# Nanobody mutations against a peptidase M23 domain-containing protein

The target is a peptidase M23 domain-containing protein from Pseudomonadota.

Target sequence: MALAPAVPDGAFASLRGQMRAPVSGKIAARFGAKRGQAKWKGMFIQAAEGADVRAVAGGRVVFANWMRGFGNLVIVDHGSQYLSIYGNNHALLKHAGDAVKAGDTIASAGSTGGNEESGLYFELRHLGRAFDPASWIKF

Starting nanobody, numbered sequentially: EVQLVESGGGLVQPGRSLTLSCAASGFLFFLYKVGWYRQAPGKQRELVAAIEDGTTNYADSVKGRFTISRDNAKNSIYLQMNSLRPEDTALYYCAAIYNGVGDKTYWGQGTQVTVSS

The two are predicted to dock like this:
């Protein structure tokens, strides 16, 4: 598929309420829930280790490496200042610079983020601000 | 390696202003809540100001006098301190608190602010 360094304005926004979940599983922690001295800026979806983690929209991988506090981490830039962030992964299947389409497998779920639970840490950002993914995902 | 380096502290007279800066490196800065804490001799470390995704939070004792800001392009955090008072005297620490799966706070070494006549 041809890579788009920038997604047209409104393309990601059109996924509100229609976005497929990035992994099959159950929400174990929601955006805004208290977490030590901070709040969850994303959600945690409990899933079996090795479960496919898929990009929620087309874009370009801008980070794919281990990051303390996130584990094996992928960040996808969808254009129009939207980012999706996928942490806690067992394995990463993409590298920075790779283009992705909605539904492409980009990682497998794991427990690498500094807690004991297997699953996916999933976060959305727009204009640098995290927002609640639950209002975007069709469950 | 993660680093937070504070600067801008010093000795100032009451009523004057001072700007603290903190340079961050070694992590994906934009993903972190950031803040300034302070510790006066014999006191516990306390929150002064924090900024998370553009939302600011201030201790009651500094509201209206201090302003926190951040510049993600420069990986920097600032604290503008106006109308300084002797009770603002403390060692000021920059902090970054990440909101990923684990819980981790990075701390700077601190910069001294002394407000006296």

All structures and binding outcomes here are computed, and none is measured.

## V101F

Binder V101, in CDR3, rests against target N88, G113, N115 and Y121, and its backbone hydrogen-bonds to target R35 and G69. Predicted engagement of the target by the V101F mutant is about unchanged. The ring reaches target W40, F44 and F70, but those backbone bonds disappear, so gains and losses may cancel. The parent keeps V101.

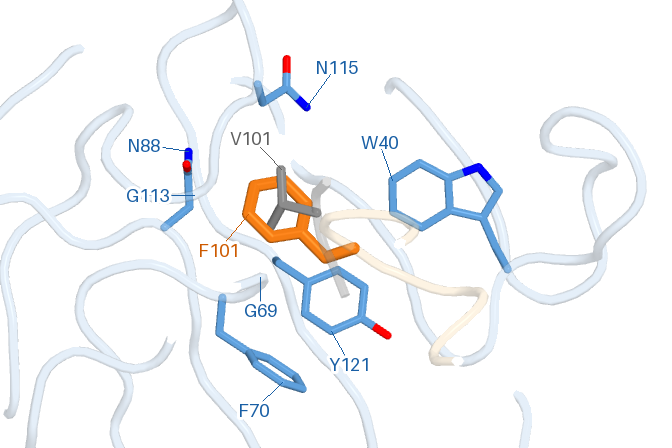
V101F, with the old side chain in gray, the new one in orange and target residues, including W40, F70 and Y121, in blue. Throughout, dashed lines are the polar contacts of just the one model drawn; the text goes by what most predictions agree on, which may be fewer bonds.

## D53L

Binder D53, in CDR2, forms salt bridges with target K41 and R125, and its backbone hydrogen-bonds to target R129. When D53L is modeled, the complex is strongly destabilized. No reliable pose emerges, but a nonpolar side chain probably suits this polar, basic patch poorly. D53 stays.

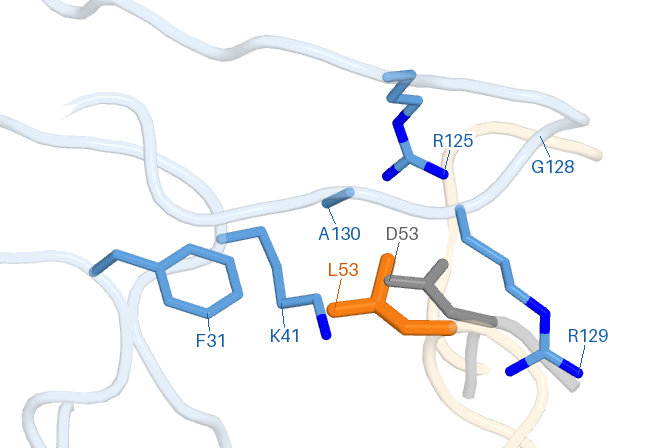
D53L overlaid on the parent's pose, beside target K41, R125 and R129.

## D53S

Serine replaces the same aspartate, the partner of target K41 and R125. The verdict on D53S is greatly reduced predicted binding. The mutant cannot be placed with confidence. Polarity alone seems insufficient, perhaps because serine is too short, and the parent is retained.

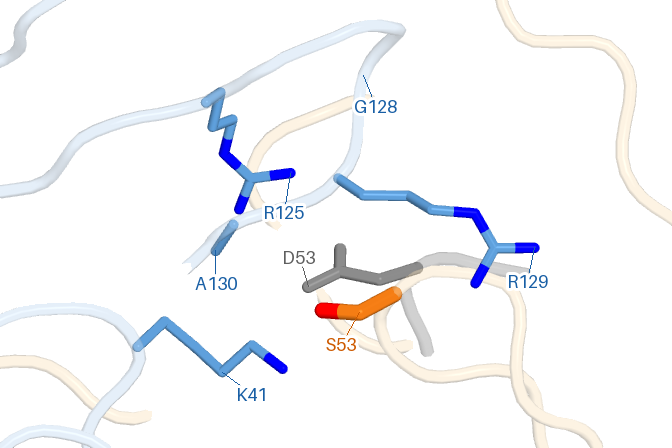
D53S overlaid on the parent's pose, near target K41, R125 and A130.

## V101Y

Tyrosine replaces the binder valine lying against target N88, G113, N115 and Y121. Predicted engagement persists at about the parent's level. Y101 reaches target W40 and F44 and hydrogen-bonds to target N88 and N115, but gives up the backbone bonds to target R35 and G69. As with phenylalanine, the trade appears even, and V101 remains.

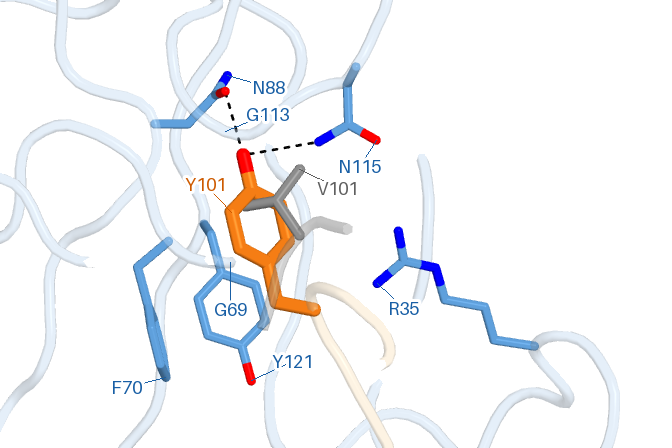
V101Y among target R35, G69, N88, N115 and Y121.

## V101D

This mutation puts a negative charge where binder V101 meets target N88, G113 and Y121. The modeled complex is destabilized, and its geometry is uncertain. Since valine and both aromatics are tolerated, the likely cost is burying a charge at a site that prefers nonpolar surface. The mutation is dropped.

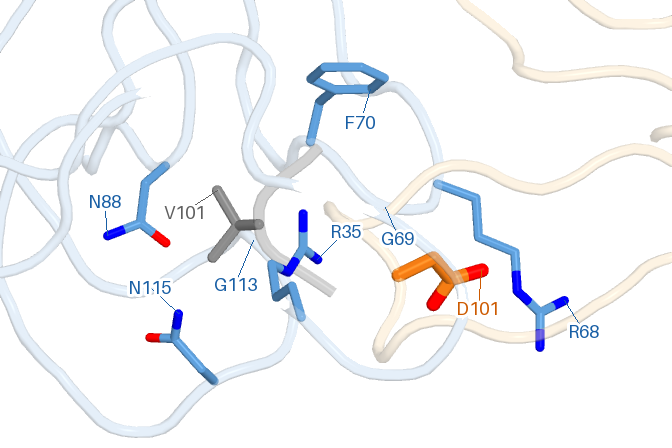
V101D superimposed on the parent's pose, with target R35, F70, N88 and N115.

## G54A

Binder G54, in CDR2, only grazes target R129. The verdict on G54A is essentially unchanged predicted binding. Alanine finds no lasting contact, and binder D53 loses its backbone bond to target R129. The methyl group seems to add nothing, so G54 stays.

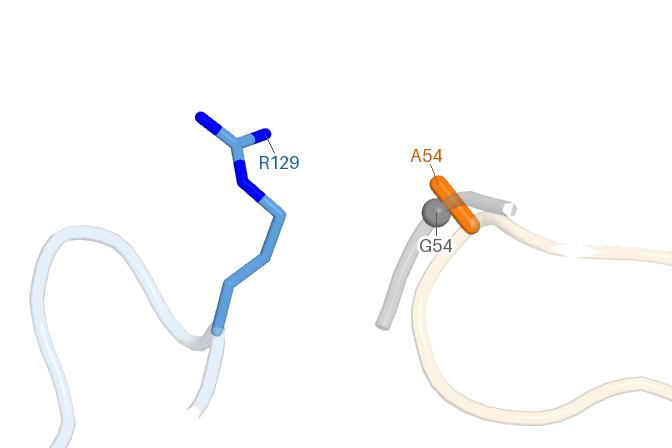
G54A next to target R129.

## F29S

Binder F29, in CDR1, has no persistent contact with the target. Predicted engagement by the F29S mutant wanes sharply, and no dependable pose is found. Target contacts do not explain this, though the ring may support the shape of CDR1 from within. F29 is kept.

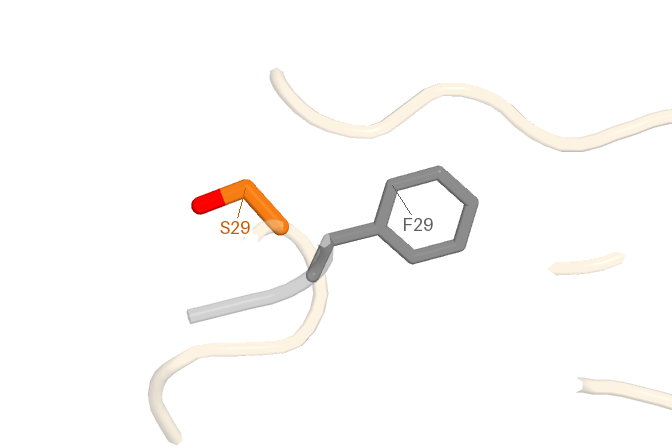
F29S, with no target residue near enough to draw.

## Y32F

Binder Y32, in CDR1, brushes target M67, R68 and F70. When Y32F is modeled, the complex is largely unaffected. F32 holds no steady contact, and binder V101 shifts from target N115 to E116. The hydroxyl appears dispensable in this parent, but removing it brings no gain and Y32 remains.

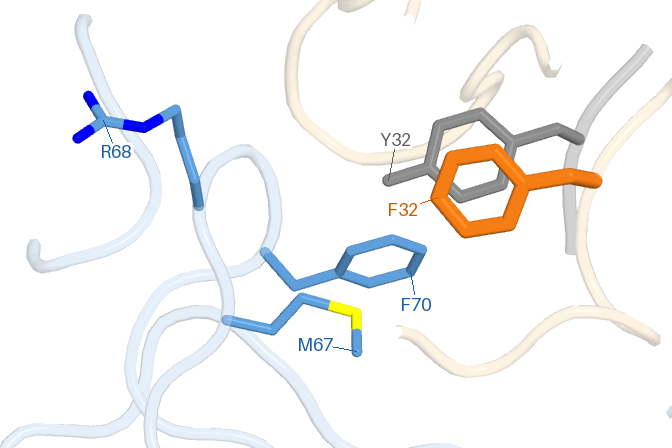
Y32F beside target M67, R68 and F70.

## L31F

Binder L31, in CDR1, sits against target F70 and R125. The verdict on L31F is reduced predicted binding. The mutant's placement is unsettled, but a rigid ring may be too bulky for the space leucine fills. L31 is retained.

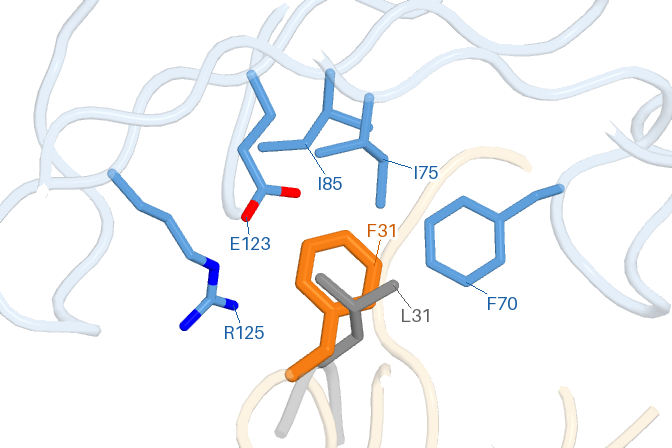
L31F among target F70, I75, I85 and R125.

## G100D

Binder G100, in CDR3, hydrogen-bonds through its backbone to target R35. Predicted engagement by the G100D mutant weakens, with no trustworthy pose. Although an acid could pair with arginine, the loop may need glycine's small size or backbone freedom. G100 stays.

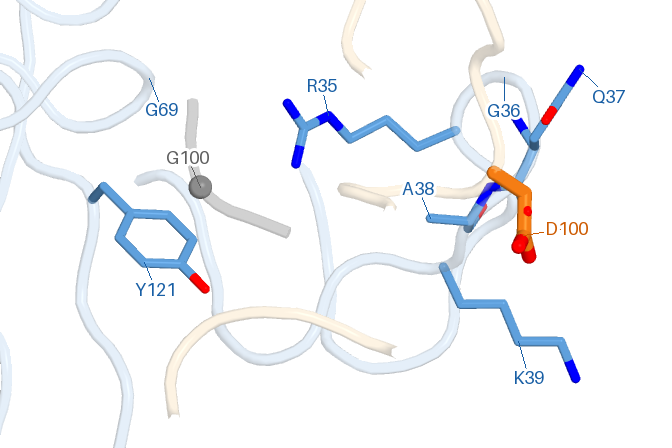
G100D laid onto the parent's pose, near target R35, Q37, K39 and Y121.

## Y32W

Tryptophan replaces the binder tyrosine that skims target M67, R68 and F70. In the model, Y32W destabilizes the complex and leaves its arrangement unclear. Phenylalanine is tolerated here, which suggests that the larger indole is hard to accommodate. The parent stands.

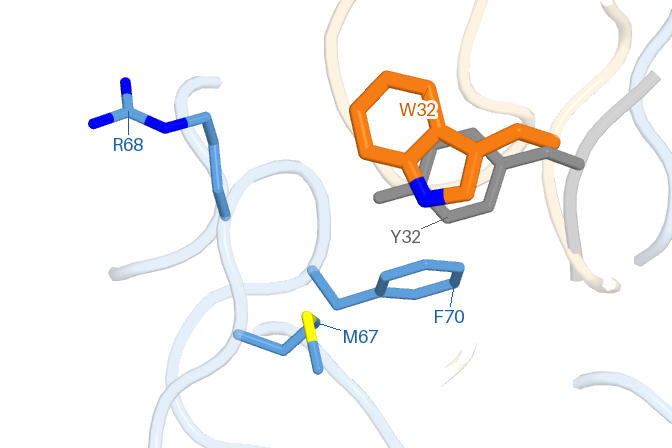
Y32W with target M67, R68 and F70.

## G102T

The backbone of binder G102, in CDR3, hydrogen-bonds to target R35, G69 and G113. The verdict on G102T is improved predicted binding. T102 keeps only the G69 bond but settles against target G114 and N115, while binder V101 gains contact with target F70. The added packing, and perhaps a stiffer loop, seems to outweigh the lost bonds. This mutant becomes the parent.

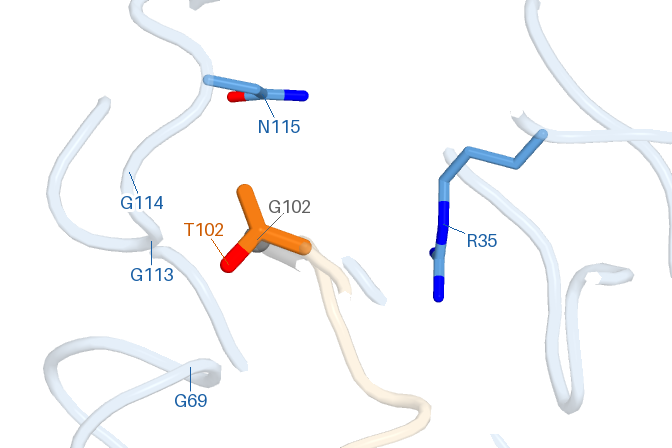
G102T beside target G69, G113, G114 and N115.

## K33D

Binder K33, in CDR1, makes no sustained target contact. Predicted engagement by the K33D mutant intensifies. D33 forms a salt bridge with target K41, and binder N99 gains a backbone bond to that lysine. Salt bridges from binder E52 to target K41 and from binder D53 to target R125 are lost. The charge reversal probably turns repulsion near K41 into attraction, and it is carried forward.

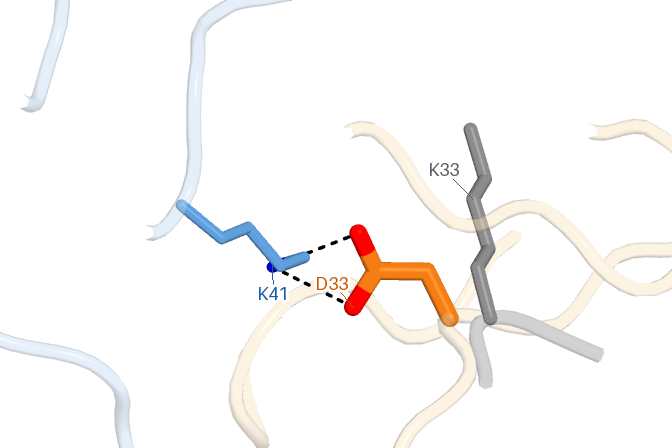
K33D next to target K41.

## D53N

In this parent, binder D53 has a salt bridge with target K41 and a backbone bond to target R129. When D53N is modeled, the complex is stabilized. N53 lies against target R129 and A130 and hydrogen-bonds to the A130 backbone, while binder G54 takes up a backbone bond to target R129. With binder D33 now pairing with target K41, a charge at 53 may matter less than an amide that can donate a hydrogen bond. D53N joins the parent.

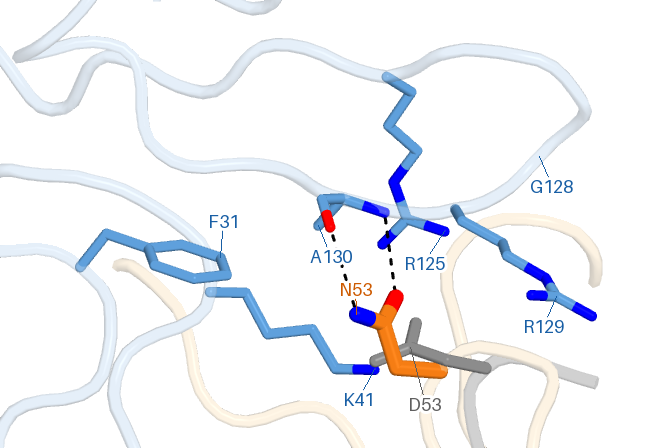
D53N among target K41, R129 and A130.

## Y98S

Binder Y98, in CDR3, now presses on target F70 and E123 and hydrogen-bonds to target Y121 and E123. The verdict on Y98S is improved predicted binding. Serine only grazes target R68, G69 and F70, and the gains appear in CDR1. Binder Y32 meets target M67 and bonds to the target R68 backbone, while the backbone of binder L31 bonds to target K41. Packing of binder L31 on target R125 and of binder N53 on target R129 is lost. Removing the bulky ring may let CDR1 seat better. Y98S is carried forward.

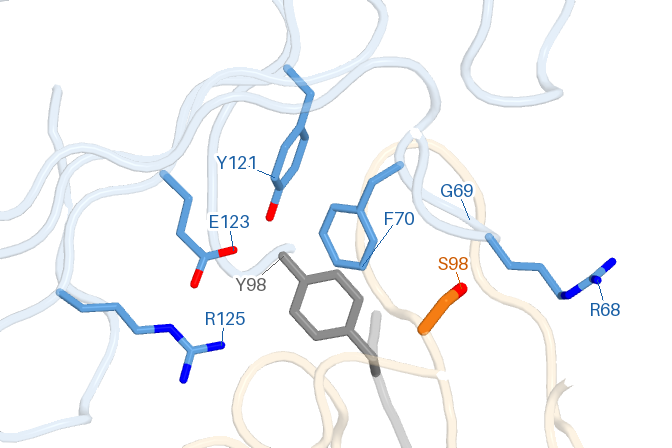
Y98S near target R68, F70, Y121 and E123.

## N53Q

Binder N53 contacts target K41 and A130 and hydrogen-bonds to the A130 backbone. Predicted engagement by the N53Q mutant wanes. Q53 keeps that bond and adds a backbone bond to target R129, but no longer packs against A130. Binder G54 loses its bond to target R129, and binder D33 its packing on target K41. The longer side chain probably displaces its neighbors, and N53 stays.

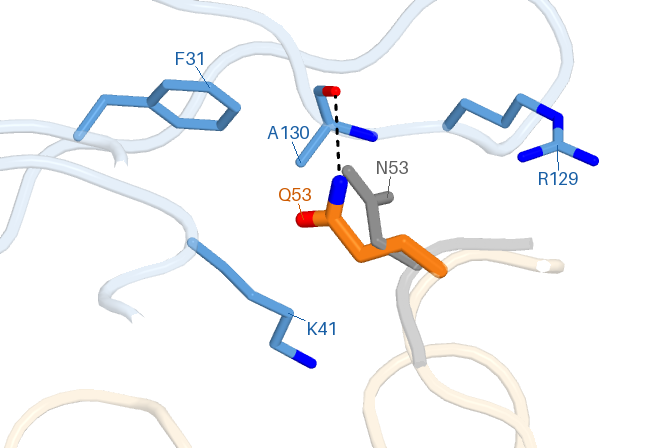
N53Q beside target F31, K41, R129 and A130.

## Final design: K33D+D53N+Y98S+G102T

The best design is K33D+D53N+Y98S+G102T. It has a confidently modeled interface and is predicted to bind far better than the start.

Final sequence: EVQLVESGGGLVQPGRSLTLSCAASGFLFFLYDVGWYRQAPGKQRELVAAIENGTTNYADSVKGRFTISRDNAKNSIYLQMNSLRPEDTALYYCAAISNGVTDKTYWGQGTQVTVSS

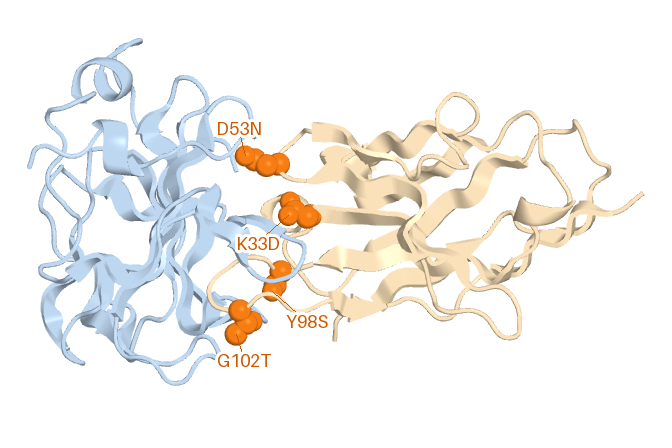
The whole final complex, with the target in pale blue, the binder in pale orange and the mutated side chains as orange spheres.

## What this target wants from a binder

The predictions favor a CDR1 that lays hydrophobic side chains on the target: binder L28 on target F63 and M67, F30 on target L83, L31 on target F70 and I75, and Y32 on target M67 and F70. Larger residues at 31 and 32 are disfavored, and binder F29 is worth keeping despite its lack of steady contact.

Around target K41, the models prefer aspartate at binder position 33 and, with that in place, asparagine at 53 to reach the target A130 backbone. Glutamine fares worse there. Leucine and serine, tried only before K33D, fare far worse than aspartate.

In CDR3, binder residues 99 to 102 hold target R35 and G69, largely through backbone hydrogen bonds. The predictions favor a small serine at 98, glycine at 100, valine or an aromatic at 101, and threonine at 102. They disfavor aspartate at 100 or 101, even with target R35 close by.